A row of strands and the loops at their ends pose a mixed chemical problem: aromatic and aliphatic side chains that favor burial lie beside polar and charged groups that need partners once water is displaced. The target here is a disease resistance R13L4/SHOC-2-like leucine-rich repeat (LRR) domain-containing protein from Eumetazoa, possibly one domain of it, and the binder is an antibody Fv. All structures and outcomes are computed, not measured in an assay.

Target sequence: MSKSLKKIVEESREKNQPEVDMCDRGISNMLDVPGLFTLSHITQLVLSHNKLTTVPANIADLRNIEVLNFFNNQIEELPTQISSLQKLKHLNLGMNRLNTLPRGFGSLPALEVLDLTYNNLNENSLPGNFFYLTTLRALYLSDNDFEILPPDIGKLTKLQIVSNLSKFLENQFTFAMLVGIESSQFEK

Starting Fv: VH: EVQLVESGGGLVQPGGSLRLSCAASGFTLSDYDIHWVRQAPGKGLEWVASILARGGSTSYADSVKGRFTISADTSKNTAYLQMNSLRAEDTAVYYCARESDGGVGSYSSKFYWGQGTLVTVSS VL: DIQMTQSPSSLSASVGDRVTITCRASQSIFDYLAWYQQKPGKAPKLLIYSASSLQSGVPSRFSGSRSGTDFTLTISSLQPEDFATYYCQQDLSLPLTFGQGTKVEIK

Here is the predicted structure of the unmutated complex.
């Protein structure tokens, strides 16, 4: 934590380090981190506990990224370009200010874990193609504004973990998964 | 320096109550998920309870559900485990732990542990 | 719930030996696995996080690897201070679950 952000970027470039940790650095704008988006080799970027309000479209330049951690920021929206990240498997957006996800979010081809805990999402906040995230195995939705779950969540048949739901929402999830399994069988 | 210091352990009779404290320093406790994990003498580690960041959802192991309550006091930077209706099988060292980079489901599975406090439940 | 099955439960080894401990998850946990060392009367000490990443200050003789749901902790050349009990832990979901432990004893 004592190294400058510039030094962290330079070391990653020089040593081809795949993991970059910039946790708790008071970062309010990713574009103020010199050379961050030139690190096309990195697979993991941690920006937890910062002051981000947005994520720039330049996020798409991190073509090899597998893990993005934005936990505990002030992010209000994501760029549509996030869906171009072909290798993204783990996305943590917990403790932010999201009230929607961008159009085309469901186009993420490899997403396995999505943490949306402690945002301002409700049943209308998910884009129409959200339920195309068929690789998704874990979804964290607690501490949002859901009163019901969209029934199409049952189309995410690989989901094994949906944590921190109210008892009512847990029952709706169980029912939606049963309906989704039956629908998938008929559509074959 | 990140530190977690547990206190409040001791000897208690079956059916009794005890409140454990986890005092945090070097970080703001409410920004992180906090866990209680226990270890009976000569046994392995067992998760007991969690409270999510900023006073979010709480979760409990089936063995303690209805008897234990996890909470946090942000003004004192301290988490608590209220233990009621104690049983002999609750005898253990109780550890407080903090998640490093985010809640459960964070890719970086780094925990910072306290040193533990011993709870002995016997007549 | 995700069960972590750790083996062996104990082993005896000599200083300089290569030691391998395995942990199997009952379902995919990706790389959400940590390895801990624990000595009597002490809190667990983190060795490996994210299945294969070495914690700062931990000697390079410790390494972790993953193949599917099978995870391995390796000590390449056992040292006298490595005689301890080792645990794996998943952090993908609640309840957090641990392996049963592997006690490494001097031969």
């Amino acid at each position: 934590m004592s190294k400058s952000l510039k030094k962290i970027v330079e070391e990653s470039r020089e040593k081809n380090q795949p993991e970059v940790d910039m946790c708790d650095r008071g970062i309010s704008n990713m574009l103020d981190v010199p050379g961050l988006f030139t690190l096309s080799h990195i697979t993991q970027l941690v920006l937890s506990h910062n002051k981000l309000t947005t994520v720039p479209a330049n996020i798409a330049d991190l073509r090899n990224i597998e893990v993005l951690n934005f936990f505990n920021n002030q992010i209000e929206e994501l760029p549509t370009q996030i869906s171009s990240l072909q290798k993204l498997k783990h996305l943590n957006l917990g403790m932010n200010r999201l009230n929607t996800l961008p159009r085309g979010f469901g186009s993420l081809p490899a997403l396995e874990v999505l943490d949306l805990t402690y945002n301002n999402l409700n049943e209308n906040s998910l884009p129409g193609n959200f339920f195309y995230l068929t690789t998704l195995r874990a979804l964290y939705l607690s501490d949002n504004d859901f009163e019901i779950l969209p029934p199409d969540i049952g189309k995410l048949t690989k989901l094994q973990i949906v944590s921190n739901l109210s008892k009512f929402l847990e029952n709706q999830f169980t029912f939606a998964m049963l309906v989704g399994i039956e629908s998938s069988q008929f559509e074959k | 320096e990140v530190q977690l210091v547990e206190s409040g352990g001791g000897l208690v009779q079956p059916g009794g109550s005890l409140r454990l404290s986890c005092a945090a320093s070097g970080f703001t406790l409410s920004d992180y998920d906090i866990h209680w994990v226990r270890q009976a003498p000569g046994k392995g580690l067992e998760w007991v309870a969690s409270i999510l960041a900023r006073g979010g959802s709480t979760s409990y192991a089936d063995s303690v559900k209805g008897r234990f309550t996890i909470s946090a006091d942000t003004s004192k930077n301290t988490a608590y485990l209220q233990m009621n209706s104690l049983r002999a099988e609750d005898t253990a060292v109780y550890y407080c732990a903090r998640e490093s980079d985010g809640g459960v489901g964070s890719y970086s599975s780094k925990f910072y542990w306290g040193q533990g406090t011993l709870v002995t439940v016997s007549s | 719930d995700i069960q972590m099955t750790q083996s062996p439960s104990s082993l005896s080894a000599s200083v300089g030996d290569r030691v391998t401990i395995t942990c199997r998850a009952s379902q995919s946990i990706f790389d959400y696995l940590a390895w801990y060392q624990q000595k009597p009367g002490k809190a667990p000490k983190l060795l490996i996080y994210s299945a294969s990443s070495l914690q700062s200050g931990v000697p390079s003789r410790f390494s972790g690897s993953r193949s599917g749901t099978d995870f391995t902790l390796t000590i390449s050349s056992l040292q006298p201070e490595d005689f301890a009990t080792y645990y794996c832990q998943q952090d993908l979901s609640l309840p957090l679950t641990f392996g049963q432990g592997t006690k490494v004893e001097i031969k």

Numbering is sequential along each chain. Antibody residues are labelled heavy or light, and each mutant is compared with the parent, the best design so far.

The mutant combining heavy Gly102Tyr and light Phe30Ile is predicted to bind worse. In the parent, heavy Gly102 of CDR-H3 grazes target Phe71, while light Phe30 of CDR-L1 rests against target His90, Glu112, Val113 and Arg137. The mutant cannot be placed reliably, so neither the added ring nor the lost one can be blamed.

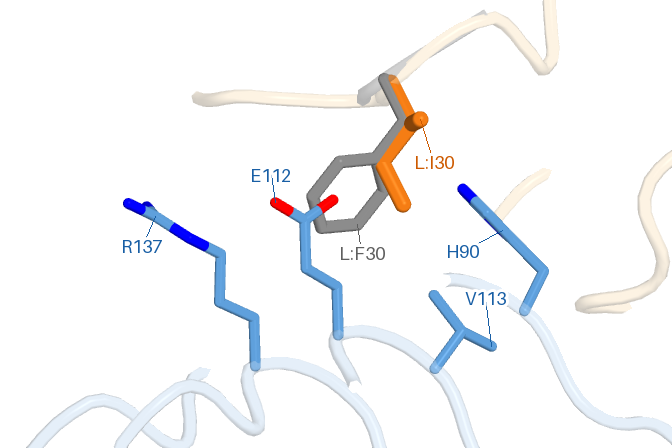
Light Phe30Ile overlaid on the parent's pose near target His90, Glu112, Val113 and Arg137, with the old side chain gray, the new one orange and the target blue. Here and below, any dashes link polar atoms that lie close in one sampled model; the description keeps to bonds found in a majority of the models.

For light Ser53Phe with light Leu92Lys, the computed result is weaker binding. Light Ser53 only brushes target Glu19, but light Leu92 of CDR-L3 lies against target Ile161 and hydrogen-bonds through its backbone to target Tyr140. A charge may suit that greasy contact poorly, although the pose is uncertain and the swaps are not separated.

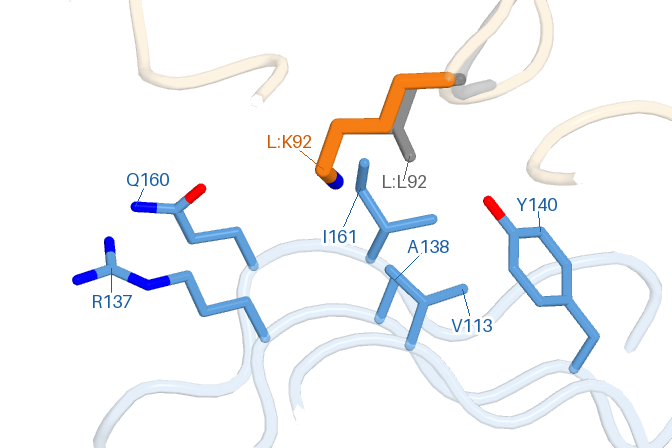
Light Leu92Lys overlaid on the parent's pose near target Arg137, Tyr140 and Ile161.

Heavy Ser57Thr and light Phe30Leu together greatly improve predicted binding. In CDR-H2, threonine keeps serine's hydroxyl, its hydrogen bonding to target Asp143 and its contact with target Asn164. Light Leu30 retains target Glu112 and Arg137 but gives up His90 and Val113, and light Tyr32 now reaches that valine. The smaller residue may let its neighbor settle, though the credit belongs to the pair. This mutant becomes the parent.

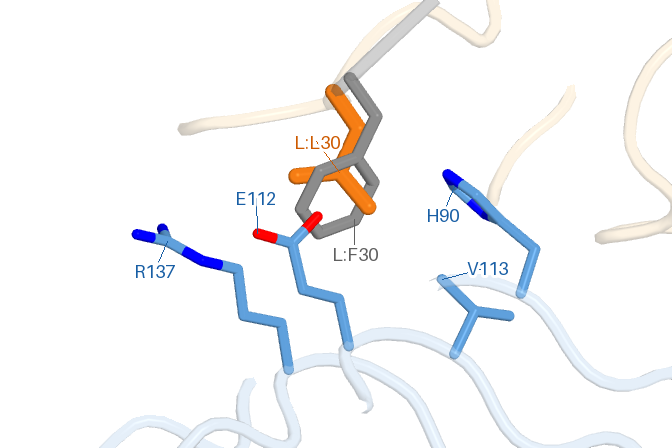
Light Phe30Leu with target His90, Glu112, Val113 and Arg137.

In the heavy Arg54Lys mutant, the modelled interaction is weakened. Both side chains of this CDR-H2 position lie along target Met95 and Tyr118, but only arginine hydrogen-bonds to target Asn72. Since the charge is conserved, the reach and geometry of the guanidinium group appear to matter.

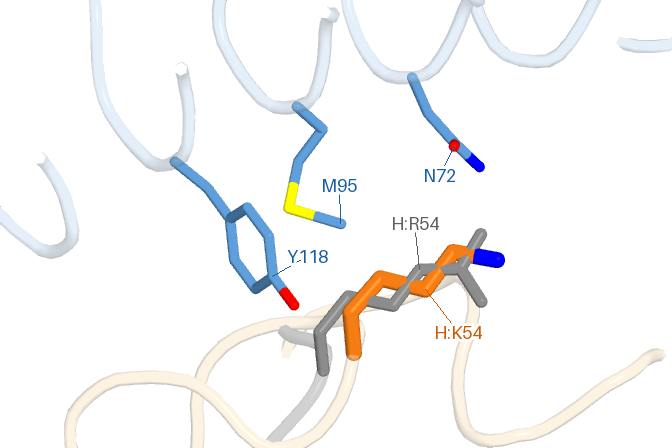
Heavy Arg54Lys with target Asn72, Met95 and Tyr118.

The mutant carrying heavy Arg54Pro and light Leu30Phe is predicted to bind far worse. Proline cannot supply arginine's hydrogen bond to target Asn72 and restricts the backbone, while phenylalanine returns bulk beside target Glu112 and Arg137. No dependable pose emerges, and either swap could be responsible.

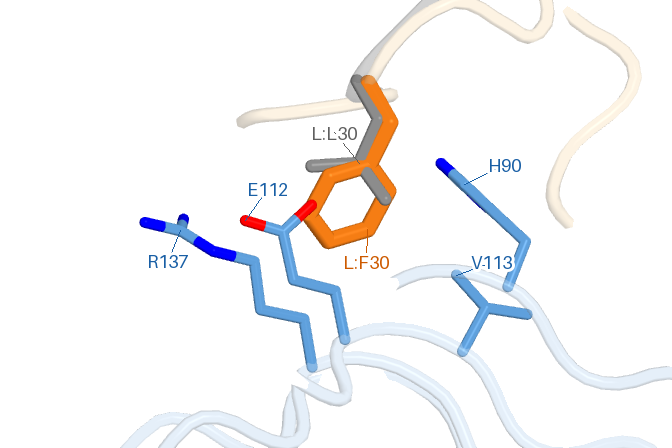
Light Leu30Phe overlaid on the parent's pose near target His90, Glu112, Val113 and Arg137.

Computed for light Ser28Asp: tighter binding. The CDR-L1 serine sits at the fringe of target Arg137 and Gln160, whereas aspartate forms a salt bridge with the arginine. Turning a marginal contact into a charge pair is the likely source of the gain, and the swap is carried forward.

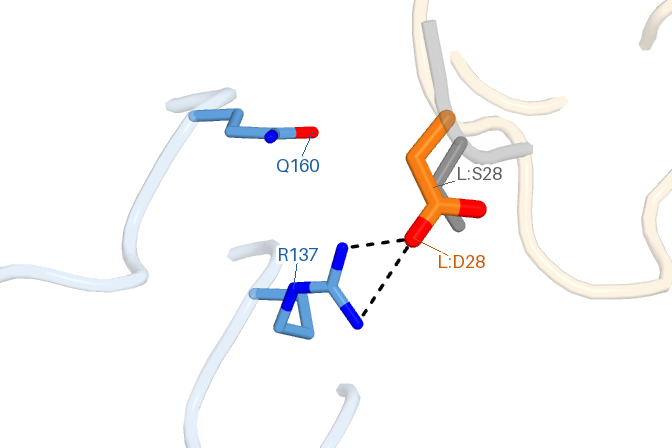
Light Ser28Asp with target Arg137 and Gln160.

Light Leu30Phe, now on its own, sharply weakens predicted binding. Leucine in this parent rests only on target Arg137, while the ring also spreads over target His90, Glu112 and Val113. Touching more of the surface is thus no guarantee of a better fit. The contacts do not explain the loss, but the result suggests that leucine contributed to the earlier gain alongside heavy Thr57.

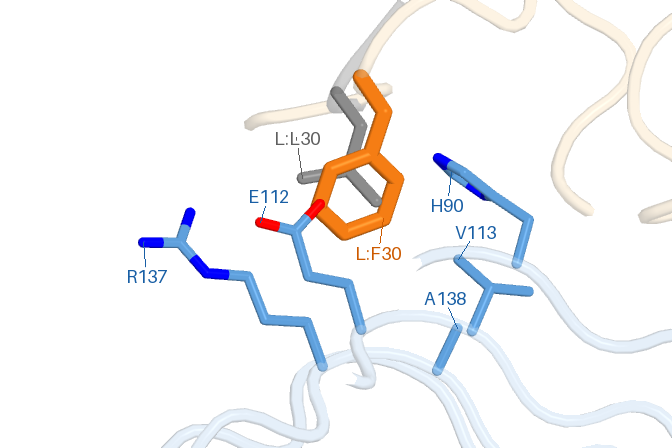
Light Leu30Phe with target His90, Glu112, Val113 and Arg137.

With heavy Arg54Leu and heavy Tyr107Gln, the modelled interaction is much weaker. Leucine has no group to donate to target Asn72, and glutamine removes the CDR-H3 ring that covers target Gln44, Val67 and His90 on the strands. Both losses are plausible causes, but the complex is too uncertain to distinguish them.

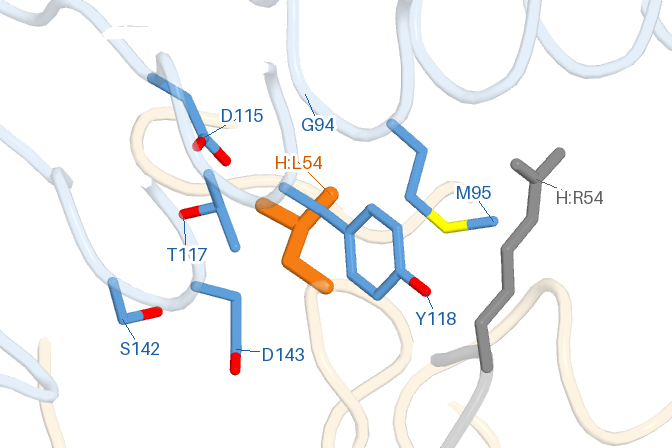
Heavy Arg54Leu overlaid on the parent's pose near target Met95, Asp115 and Tyr118.

The mutant with heavy Asp31Ile and light Asp28Tyr is predicted to bind far worse. In CDR-H1, heavy Asp31 hardly engages the target, whereas isoleucine meets target Asp24 and His49 and makes a backbone hydrogen bond to the latter. Light Tyr28 touches target Gln160 and replaces the salt bridge to Arg137 with a hydrogen bond.

The pose also shifts. Heavy Arg54 leaves target Asn72 for Phe71 and a salt bridge with Asp115, and heavy Asp101 bonds to target Ser48. Heavy Tyr32 loses target His49, and heavy Ala53 loses target Met95. The new contacts apparently fail to repay those surrendered.

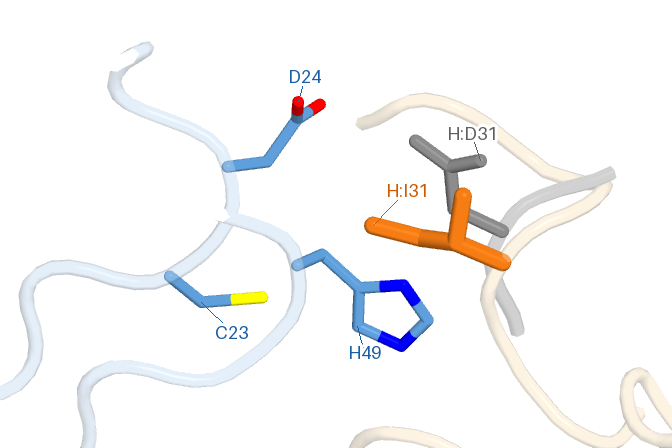
Heavy Asp31Ile near target Cys23, Asp24 and His49, with the parent laid onto the new pose.

Heavy Leu52Tyr with light Ser93Phe gives weaker computed binding. Heavy Leu52 sits against target Asn164, but tyrosine only skims that loop residue and target Ser142 and Asp143. Light Phe93 keeps serine's contact with target Ile161 and adds Gln160, while neighboring light Leu92 loses its hold on Ile161. One or both rings may be too large to seat well.

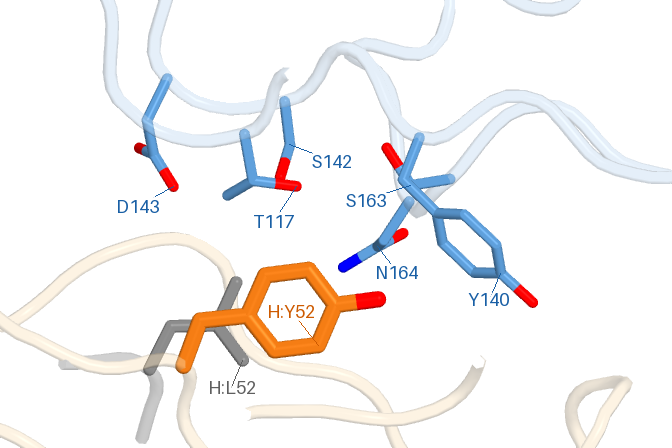
Heavy Leu52Tyr with target Ser142, Asp143 and Asn164.

Heavy Ser30Asp and heavy Asp101Leu leave predicted binding about the same. Heavy position 30 goes from a faint touch on target Met95 to no lasting contact. In CDR-H3, Leu101 trades a backbone hydrogen bond to target Asn69 for one to Ser48 and leans on target Val46. A carboxylate there seems dispensable in this setting, and the parent stays.

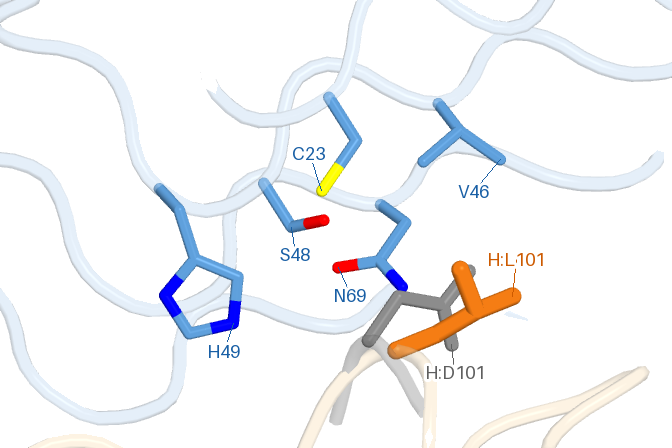
Heavy Asp101Leu with target Val46, Ser48 and Asn69.

In the mutant bearing heavy Asp101Thr and heavy Tyr107Glu, the modelled interaction is greatly weakened. The parent's backbone bond to target Asn69 and its ring over target Gln44, Val67 and His90 give way to an unresolved pose. Because heavy position 101 has tolerated leucine, suspicion falls on exchanging the ring for a charge beside a valine, though this is only an inference.

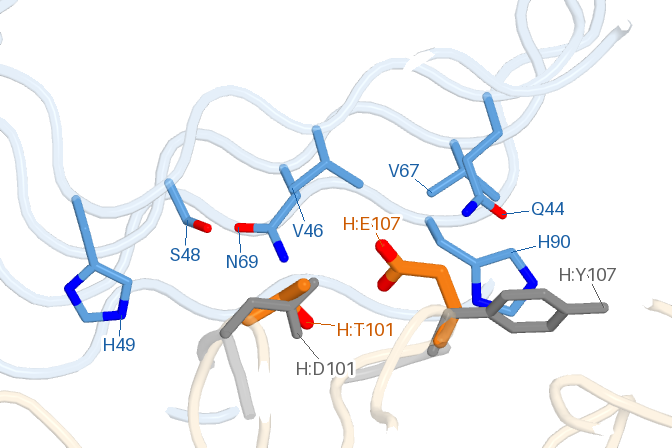
Heavy Asp101Thr and heavy Tyr107Glu near target Gln44, Val67, Asn69 and His90.

The mutant pairing heavy Ser108Gly with light Leu94Ile is predicted to bind better. Glycine gives up serine's slight contact with target Gln44, and isoleucine stays as peripheral to target Asn164 as leucine. The gains appear elsewhere: heavy Asp101 acquires a backbone hydrogen bond to target His49 and a side-chain one to Asn69. Glycine may let CDR-H3 relax, but neither swap is tested alone. Both enter the parent.

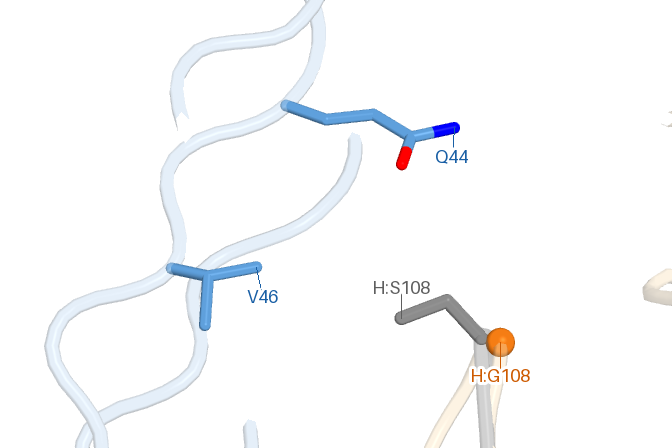
Heavy Ser108Gly with target Gln44 and Val46.

For heavy Arg54Lys with heavy Gly103Ser, the calculation gives weaker binding. Lysine again lacks the hydrogen bond to target Asn72, and here it loses Tyr118 too, keeping only Met95. Heavy Ser103 presses on target Phe71, which glycine merely approaches, but this does not rescue the mutant.

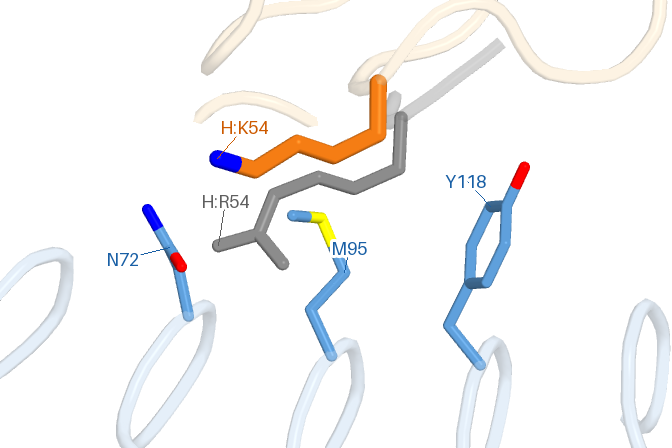
Heavy Arg54Lys with target Asn72, Met95 and Tyr118.

Heavy Ser106Asn and heavy Tyr107Val severely weaken predicted binding. The parent's serine hydrogen-bonds to target Asn92, next to the tyrosine lying over target Gln44, Val67 and His90. Asparagine changes the reach of the polar group, and valine is nonpolar but probably too short to replace the ring. With no trustworthy pose, their shares remain unknown.

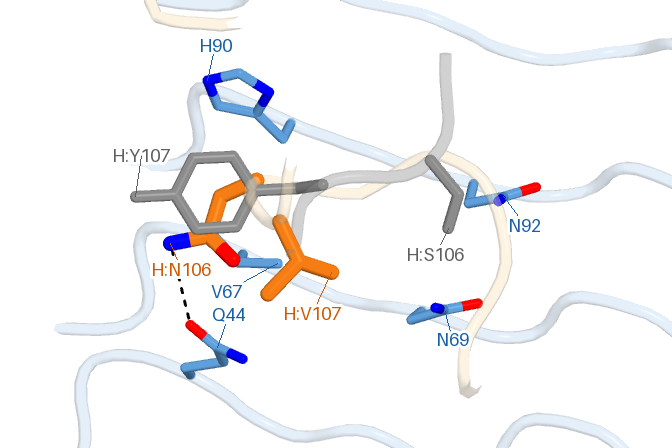
Heavy Tyr107Val and heavy Ser106Asn near target Gln44, Val67, His90 and Asn92.

The best design carries heavy Ser57Thr and Ser108Gly with light Ser28Asp, Phe30Leu and Leu94Ile. Its interface is confidently modelled, and it is predicted to bind far better than the starting Fv.

Final Fv: VH: EVQLVESGGGLVQPGGSLRLSCAASGFTLSDYDIHWVRQAPGKGLEWVASILARGGTTSYADSVKGRFTISADTSKNTAYLQMNSLRAEDTAVYYCARESDGGVGSYGSKFYWGQGTLVTVSS VL: DIQMTQSPSSLSASVGDRVTITCRASQDILDYLAWYQQKPGKAPKLLIYSASSLQSGVPSRFSGSRSGTDFTLTISSLQPEDFATYYCQQDLSIPLTFGQGTKVEIK

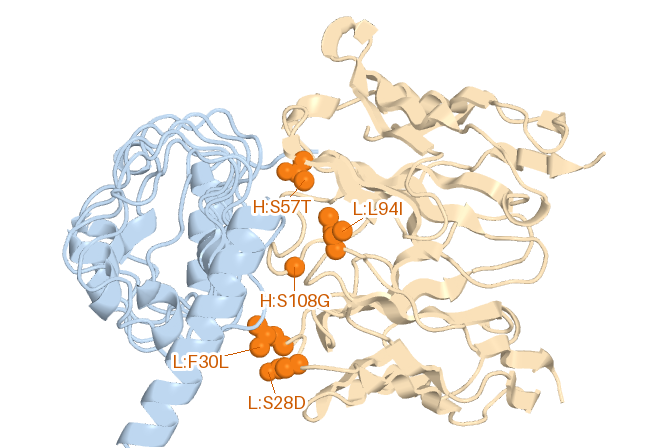
The final complex, with the target pale blue, the binder pale orange and side chains that differ from the start as orange spheres.

Three preferences rest on single swaps. The predictions favor a carboxylate at light 28 to pair with target Arg137, leucine over phenylalanine at light 30, and arginine over lysine at heavy 54, where it bonds to target Asn72 while lying along Met95 and Tyr118.

On less direct evidence, they favor aromatic cover of the strands, with heavy Tyr107 over target Gln44, Val67 and His90, and light Tyr32 against target His90 and Val113. Small hydroxyl residues at heavy 57 and 106 serve target Asp143 and Asn92, and light Leu92 gives target Ile161 a nonpolar partner. Heavy 101 appears more permissive.

The predictions disfavor giving up heavy Arg54, the heavy Tyr107 ring or the light Asp28 salt bridge, and mutants that add rings at the margins also fare poorly, although most of these changes come in pairs. What they favor is matched charge and well-placed hydrogen bonds, with no more bulk than the site accommodates.